# Fitting an antibody to glutaredoxin-S14

One active-site cysteine gives monothiol glutaredoxins their name. In our target, the glutaredoxin domain of chloroplastic glutaredoxin-S14 from Arabidopsis thaliana, it sits between two phenylalanines, one on a loop and one on a helix. Every structure and binding outcome here is a computer prediction, not a measurement.

The target: KDTLEKLVNSEKVVLFMKGTRDFPMCGFSNTVVQILKNLNVPFEDVNILENEMLRQGLKEYSNWPTFPQLYIGGEFFGGCDITLEAFKTGELQEEVEKAMCS

The starting antibody Fv: VH: QVQLVQSGAEVKKPGASVKVSCKASGYTFTKVNINWVRQAPRQGLEWMGMINPYSGETRYAQKFKDRVTMTRDTSTSTVYMELSSLRSEDTAVYYCARGLEFPSSDNAFDYWGQGTLVTVSS VL: DIVMTQTPLSLSVTPGQPASISCRSSESLTEGAALAQLYWYLHKPGQPPQLLIYLASYRASGVPDRFSGSGSGTDFTLKISRVEAEDVGVYYCMQNLEIPLTFGGGTKVEIK

The predicted pose of the binder on its target:
């Protein structure tokens, strides 16, 4: 739990995903990576396929059962569907800008 | 405008190798993975593997992993797929395709090359 | 590997009439989210495949609104509300949940 708090706060934007930003291992994770690259958002990617304890801990921590999981400013923002919707409405861009300025 | 242009048709004998090129234009070559998909006569589509053009990292379908090599040349924005130890059942149209991506502005499209017919016959 | 099964194998449709194509996957393509890693392509003779629908229900840019996709879990449908001559070709579903990417066997659509 304390380890998870440190990790989600390690950067202003943290993406927990299947695979890496250079090689996403599922289409949902790839979608979020592509959105973040499109916005030129600096982010840390963490491959949960390499750490089952982390994978299970994050599901409990966020109360969200799937990956990817996007954290902005240390707070859980959402998975793929929420991130995509926010990107299409402009809300994602606003949340990232707020985190970068705080 | 995004475009993927492949090398021309090839005729090969069993046991030979073929190397098909795919030149990308109209977008940042290194930011999107390239996939290779083939279609044998009267068959469906079959994914062969993919390459990250930035890092050169590849993943191959198990069926092809011992015979396929995918490479790229960032200076020419070109990817290559080489298939060795050709058999008659490798006769197919080979496509390169840009990975699925969401728009930076209006580029949420999946783009494919025109296809390269490779015929393997004795 | 995830197996994708399409039905029917072929359709012969009078111009202006609707068409419906089914795709089933051997595993759920939805992972806790509302979206599914299910894609529809049209392969017209003499052309490369073109993307019609992504994430089960979103139309790709430039695709007419007579095309619609639906479904979740393991069952998906592509509908064409009014088939036109330009819609002739072979339709494929594809999953992008895990490598290797796999396609359905295809559904050939012809005009009567």
């Amino acid at each position: 739990k304390d380890t998870l708090e440190k990790l989600v706060n390690s950067e202003k934007v943290v993406l927990f995903m299947k695979g890496t930003r250079d090689f996403p291992m599922c289409g949902f994770s790839n979608t979020v990576v592509q959105i973040l690259k499109n916005l030129n958002v600096p982010f840390e990617d963490v491959n949960i396929l390499e750490n089952e304890m982390l994978r299970q801990g994050l599901k409990e921590y966020s109360n969200w059962p799937t990956f990817p999981q996007l954290y902005i400013g240390g707070e859980f923002f959402g998975g793929c569907d929420i991130t995509l919707e926010a990107f299409k409405t402009g809300e994602l861009q606003e949340e990232v800008e707020k985190a970068m300025c705080s | 405008q995004v475009q993927l242009v492949q090398s021309g048709a090839e005729v090969k004998k069993p046991g030979a190798s073929v190397k098909v090129s795919c030149k990308a234009s109209g977008y940042t070559f290194t930011k999107v993975n390239i996939n290779w998909v083939r279609q044998a006569p009267r068959q469906g589509l079959e994914w062969m593997g993919m390459i990250n053009p930035y890092s050169g990292e590849t993943r191959y379908a198990q069926k092809f992993k011992d015979r396929v090599t995918m490479t790229r040349d960032t200076s020419t924005s070109t990817v290559y797929m080489e298939l060795s130890s050709l058999r008659s059942e490798d006769t197919a149209v080979y496509y390169c395709a840009r990975g699925l991506e969401f728009p930076s502005s209006d580029n949420a499209f999946d783009y494919w090359g025109q296809g390269t017919l490779v015929t393997v016959s004795s | 590997d995830i197996v994708m099964t399409q039905t029917p194998l072929s359709l012969s449709v009078t111009p202006g009439q609707p068409a419906s194509i089914s795709c089933r996957s051997s595993e759920s393509l939805t992972e806790g989210a509302a979206l599914a890693q299910l894609y529809w392509y049209l392969h017209k003779p003499g052309q490369p495949p073109q993307l019609l629908i992504y994430l089960a229900s979103y139309r790709a840019s430039g695709v007419p609104d007579r095309f619609s996709g639906s479904g979740s879990g393991t069952d998906f449908t592509l509908k064409i509300s009014r088939v036109e001559a330009e819609d002739v070709g072979v339709y494929y579903c594809m999953q992008n949940l895990e490598i290797p990417l796999t396609f359905g066997g295809g559904t050939k659509v012809e005009i009567k």

HC and LC mark the antibody's heavy and light chains, each numbered sequentially; unprefixed residues belong to the target. Each mutant is compared with the baseline, the best design so far.

## HC Gly56→Asp / HC Phe102→Ser / LC Ala34→Leu

What happens when CDR-H3 gives up a ring and two small residues grow? HC Phe102 rests against Thr31, Ile35 and Leu84, LC Ala34 grazes Asp81, and HC Gly56 has no steady partner.

The mutant ranks worse, with no reliable pose. Lost hydrophobic contact may contribute.

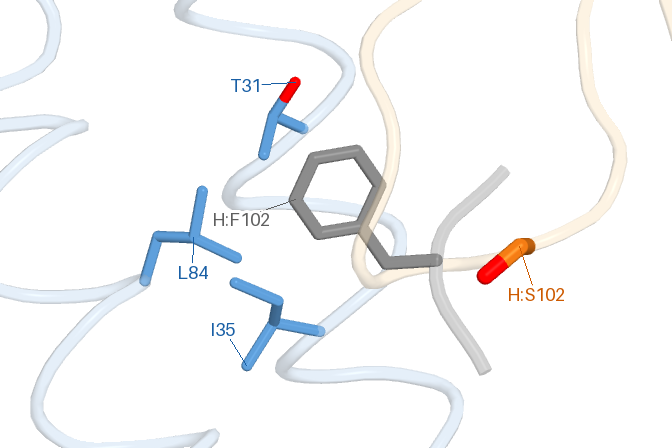
HC Phe102→Ser beside Thr31, Ile35 and Leu84, with the old side chain gray, the new orange and target residues blue. Dashes in these pictures mark polar contacts in a single prediction; the text goes by what most predictions agree on, which may be fewer bonds.

## HC Met50→Leu / HC Pro103→His / LC Glu31→Arg

How do three target phenylalanines respond to new neighbors? HC Met50 touches Phe23, HC Pro103 meets Phe87, and LC Glu31 lies against Phe28.

The modelled interaction gets much weaker. The placement is too uncertain to separate the charge reversal from the shape changes.

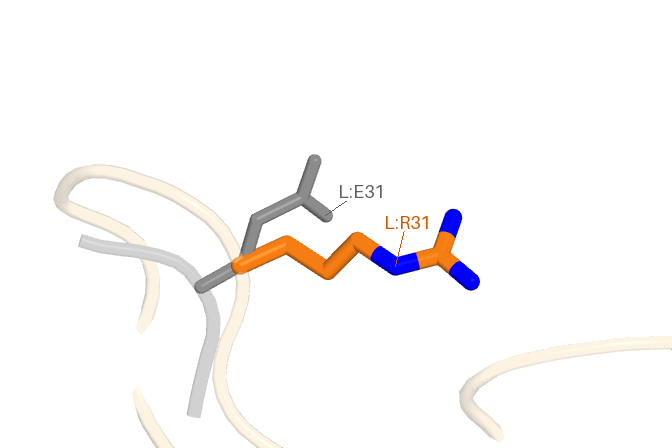
LC Glu31→Arg, old binder overlaid on the new pose, with no target residue close enough to draw.

## HC Asn52→Ser / HC Phe102→Thr / LC Gln37→Phe

What if the heavy chain loses a ring and the light chain gains one? HC Asn52 hydrogen-bonds to the Asp22 backbone and touches Phe23, HC Phe102 covers the Ile35 patch, and LC Gln37 meets Gly27 and Phe28.

This is a poorer predicted binder, without dependable contacts to explain why.

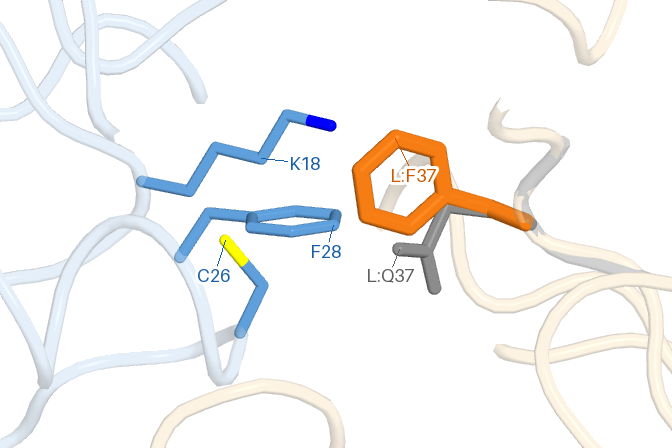
LC Gln37→Phe near Lys18, Cys26 and Phe28, old binder overlaid on the new pose.

## HC Phe102→Asn / LC Ala33→Asp / LC Gln37→Phe

And a similar exchange with an added acid? HC Phe102 and LC Gln37 start as before, while LC Ala33 brushes Asp81.

The predicted effect is negative and the pose unresolved. Repulsion from Asp81 is one possible cause.

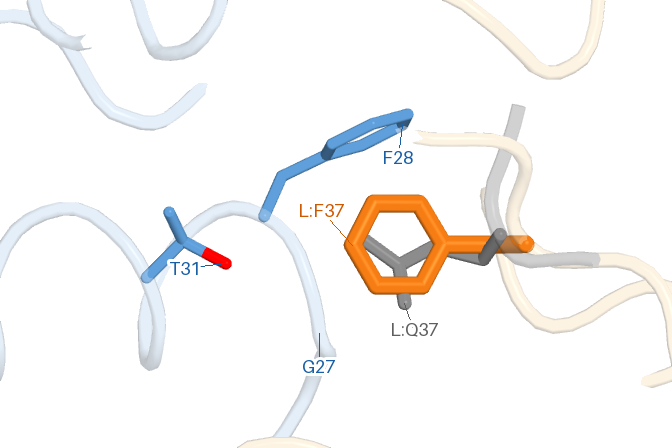
LC Gln37→Phe with Gly27, Phe28 and Thr31.

## HC Glu101→Ser / LC Ala34→Leu / LC Ile99→Pro

What comes of removing an acid and reshaping two nonpolar residues? HC Glu101 skims Gln34, LC Ala34 grazes Asp81, and LC Ile99 leans on Met25.

The modelled interaction gets stronger, making this the baseline. LC Leu34 presses against Asp81, a contact LC Leu35 loses, and LC Pro99 reaches Met25 and Leu49. HC Ser101 has no steady partner. Elsewhere, HC Met50 gains Met25, LC Glu98 gains Leu49, and the LC Leu97 backbone hydrogen-bonds to Lys18. Proline may hold CDR-L3 in a suitable shape, though its contribution is not isolated.

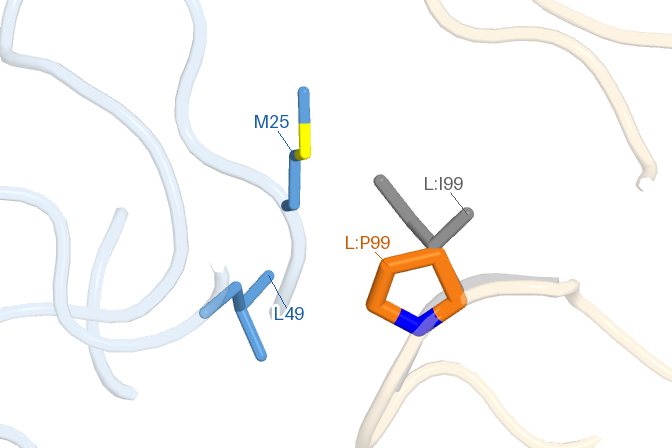
LC Ile99→Pro with Met25 and Leu49, old binder overlaid on the new pose.

## HC Thr58→Ala / HC Ser104→His / LC Gly32→Ala

Do peripheral positions matter? These only brush Phe23, Asn30 and Asp81, respectively.

The mutant ranks worse. Both alanines stay marginal, and HC His104 finds no lasting contact. CDR-H3 gains contacts with Gly27, Asn30 and Gln34, but light-chain backbone hydrogen bonds to Lys18 and Asp81 disappear, as does LC Glu98's contact with Leu49. Those losses probably outweigh the gains.

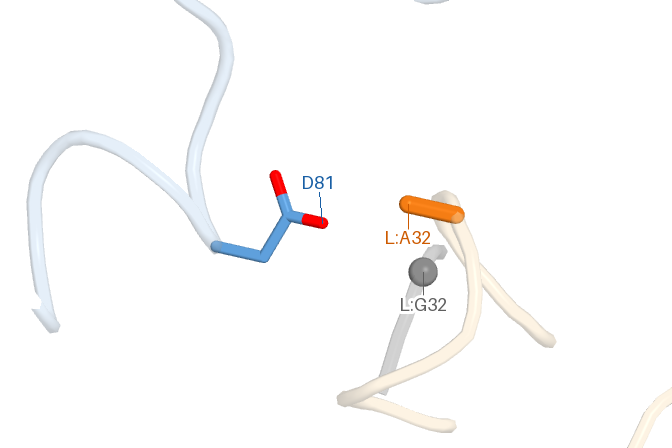
LC Gly32→Ala beside Asp81.

## HC Met50→Asn / LC Glu31→Gly / LC Leu34→Tyr

Can three contact residues change character? HC Met50 touches Phe23 and Met25, and LC Leu34 meets Asp81. LC Glu31 lies against Phe28 and Cys80, hydrogen-bonding to the latter's backbone.

The combination is expected to reduce affinity sharply. No trustworthy pose emerges, but glycine cannot supply that side-chain hydrogen bond, a plausible cost.

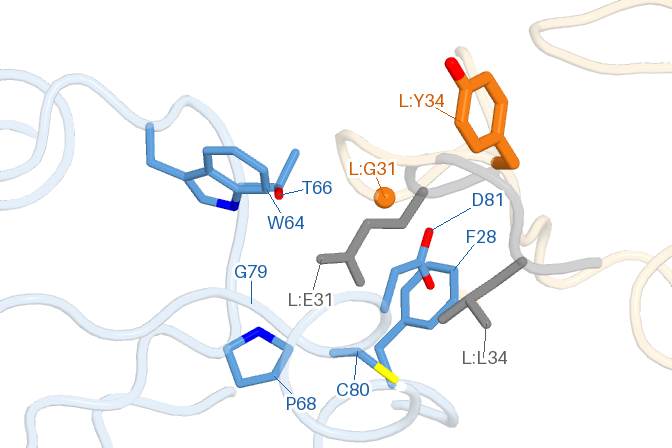
LC Glu31→Gly / LC Leu34→Tyr around Phe28, Cys80 and Asp81.

## HC Thr58→Trp / LC Glu31→Phe / LC Leu97→Phe

What do three added aromatics do? HC Thr58 skims Phe23. LC Glu31 and LC Leu97 both touch Phe28, and hydrogen-bond to Cys80 and Lys18, respectively.

The result is a far poorer predicted binder, with no settled placement. Crowding or the missing carboxylate could be responsible.

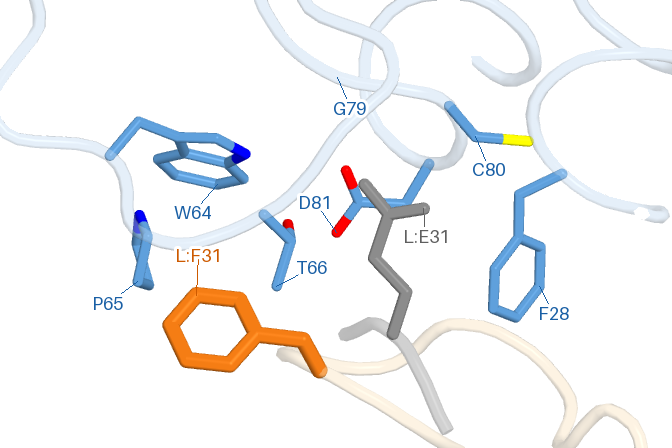
LC Glu31→Phe near Phe28, Trp64, Thr66 and Cys80.

## HC Ile51→Leu / LC Glu31→His / LC Leu34→Arg

Does positive charge suit the area around Asp81? LC Leu34 touches that aspartate, LC Glu31 engages Phe28 and Cys80, and HC Ile51 grazes Phe23.

The predicted effect is strongly negative, and the geometry uncertain. Any new attraction may fail to replace the glutamate's hydrogen bond.

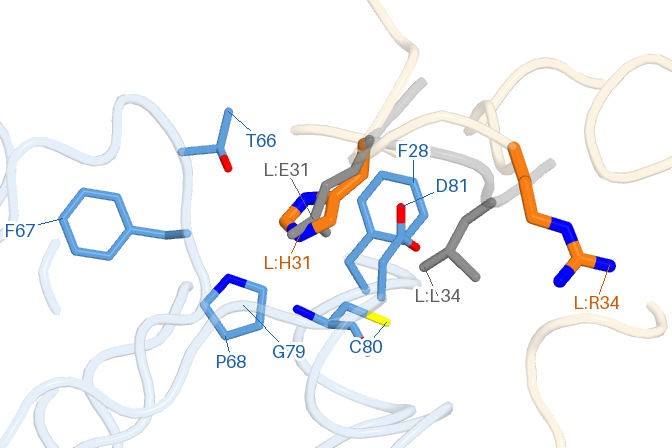
LC Glu31→His / LC Leu34→Arg near Phe28, Cys80 and Asp81.

## HC Met50→Trp / HC Phe102→Gln / LC Leu34→Arg

How does that arginine fare with LC Glu31 retained? LC Leu34 meets Asp81, HC Met50 spans Phe23 and Met25, and HC Phe102 now rests on Gln34.

This mutant ranks far worse and cannot be placed reliably. Tryptophan may crowd the Phe23 loop, though arginine remains a suspect.

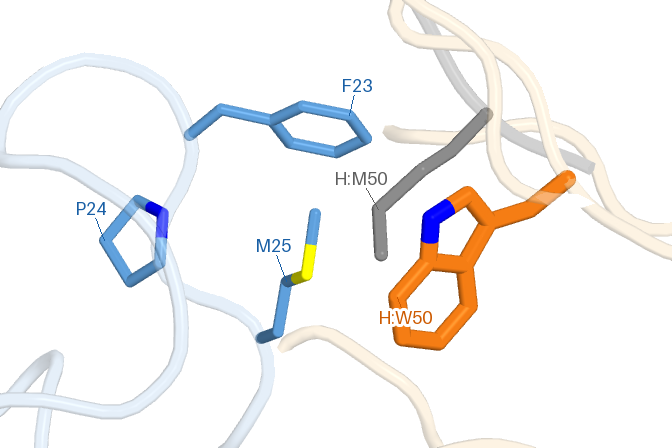
HC Met50→Trp with Phe23, Pro24 and Met25.

## HC Asn52→Ser / HC Ser104→Thr / HC Asp106→Ile

What follows from trimming a CDR-H2 side chain and making CDR-H3 less polar? HC Asn52 engages Phe23 and the Asp22 backbone, HC Ser104 brushes Asn30, and HC Asp106 lacks a steady partner.

Together they give a better predicted binder, our new baseline. HC Ser52 keeps both contacts, while HC Thr104 and HC Ile106 show no consistent ones here. HC Tyr54 gains Asp22, and HC Phe102 loosens from Gln34. These small shifts do not clearly explain the gain.

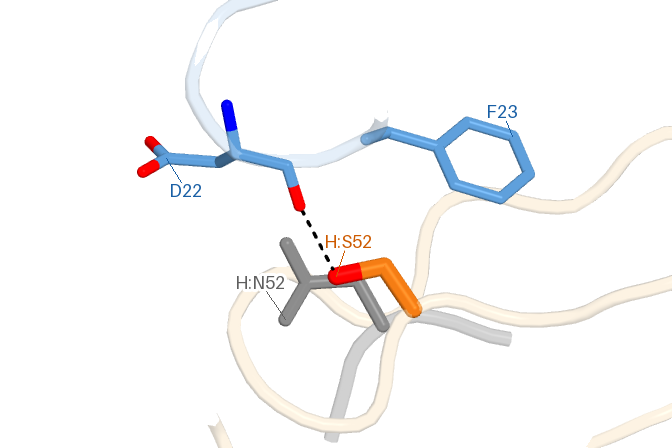
HC Asn52→Ser beside Asp22 and Phe23.

## HC Tyr54→Lys / HC Phe102→Ser

What if two rings give way to polar side chains? HC Tyr54 lies against Asp22, while HC Phe102 only skims Asn30 and Gln34.

The pair is expected to enhance affinity and joins the baseline. HC Lys54 forms a salt bridge with Asp22, HC Glu57 gains a hydrogen bond to Thr20, and HC Ser102 has no stable contact. The charge pairing likely helps, despite nearby Lys37. HC Phe102→Ser also appears in the first, poorer mutant, so its surroundings and companion mutations seem to matter.

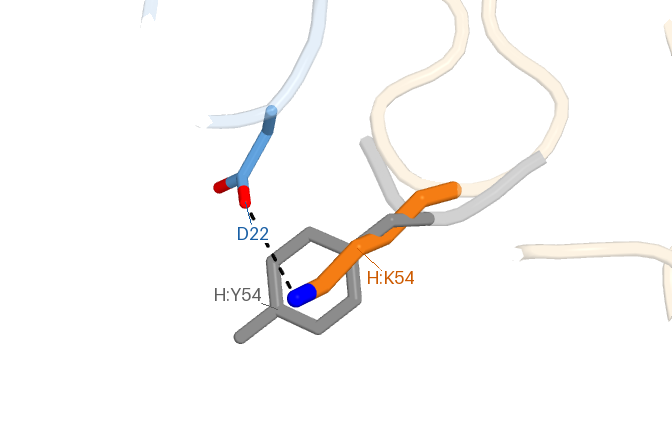
HC Tyr54→Lys beside Asp22.

## HC Ser55→Thr / HC Pro103→Val

Do two branched side chains make a difference? HC Ser55 grazes Asp22 and Phe23. HC Pro103 touches Thr31, and its backbone hydrogen-bonds to Asn30.

Predicted binding is about the same, so the baseline stays. HC Thr55 brushes Asp22, HC Val103 holds no steady contact, and the Thr20 hydrogen bond goes. HC Leu100 settles against Pro24, Cys26 and Asn30, perhaps compensating.

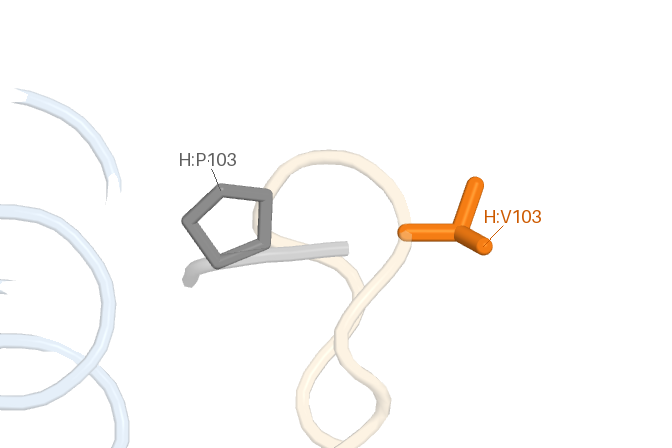
HC Pro103→Val, old binder overlaid on the new pose, with no target residue within drawing distance.

## HC Asn33→Leu / HC Pro103→Val / LC Gln37→Phe

What about that valine with two amides turned hydrophobic? HC Asn33 touches Phe23 and hydrogen-bonds to the Pro24 backbone, HC Pro103 engages Asn30 and Thr31, and LC Gln37 meets Phe28.

The modelled interaction gets far weaker, and the pose shifts. HC Val103 reaches Gln34, Ile35, Asn38 and Phe87, and LC Phe37 covers Gly27 and Phe28. But HC Leu33 only grazes the Phe23 loop, HC Ser52 loses Phe23, and HC Glu57 loses Thr20. The new packing apparently cannot offset a looser grip there.

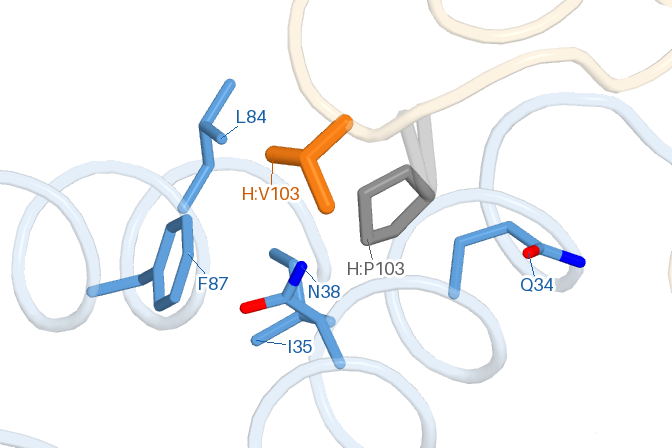
HC Pro103→Val near Gln34, Ile35, Asn38 and Phe87, old binder overlaid on the new pose.

## What this target wants

The best design is the baseline reached with HC Tyr54→Lys / HC Phe102→Ser. It also carries HC Asn52→Ser / HC Glu101→Ser / HC Ser104→Thr / HC Asp106→Ile / LC Ala34→Leu / LC Ile99→Pro. It ranks far better than the start, with a moderately confident predicted interface.

Its sequence: VH: QVQLVQSGAEVKKPGASVKVSCKASGYTFTKVNINWVRQAPRQGLEWMGMISPKSGETRYAQKFKDRVTMTRDTSTSTVYMELSSLRSEDTAVYYCARGLSSPTSINAFDYWGQGTLVTVSS VL: DIVMTQTPLSLSVTPGQPASISCRSSESLTEGALLAQLYWYLHKPGQPPQLLIYLASYRASGVPDRFSGSGSGTDFTLKISRVEAEDVGVYYCMQNLEPPLTFGGGTKVEIK

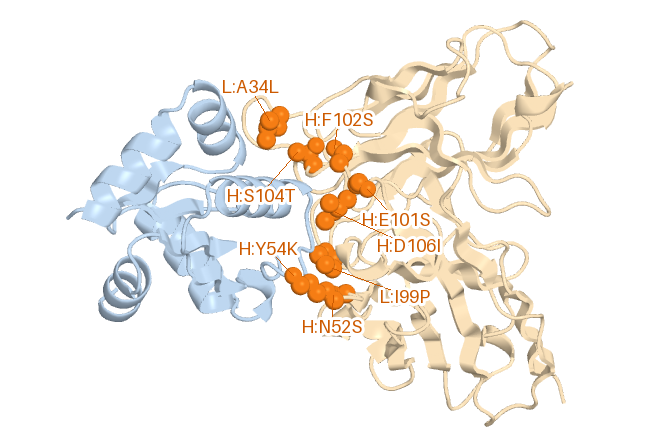
The final complex, target pale blue and binder pale orange, with mutated side chains as orange spheres.

The predictions favor surrounding Phe23 with HC Asn33, HC Met50, HC Ser52, HC Glu57 and HC Arg59, combining packing with hydrogen bonds to its loop. Complementary charges sit nearby: HC Lys54 for Asp22, and LC Glu98 for Lys18 and Arg55.

Around Phe28, they favor the carboxylate of LC Glu31, bonded to Thr66 and the Cys80 and Asp81 backbones, alongside nonpolar LC Leu34 and LC Leu97. LC Pro99 covers Met25 and Leu49, and in the final model HC Ile106 lies across Pro24, Cys26, Gly27 and Asn30. A ring at HC position 102 appears dispensable.

They disfavor replacing LC Glu31 or HC Met50, and introducing LC Arg34, LC Phe37 or HC Leu33. Each warning comes from combined mutations, so individual blame remains an inference.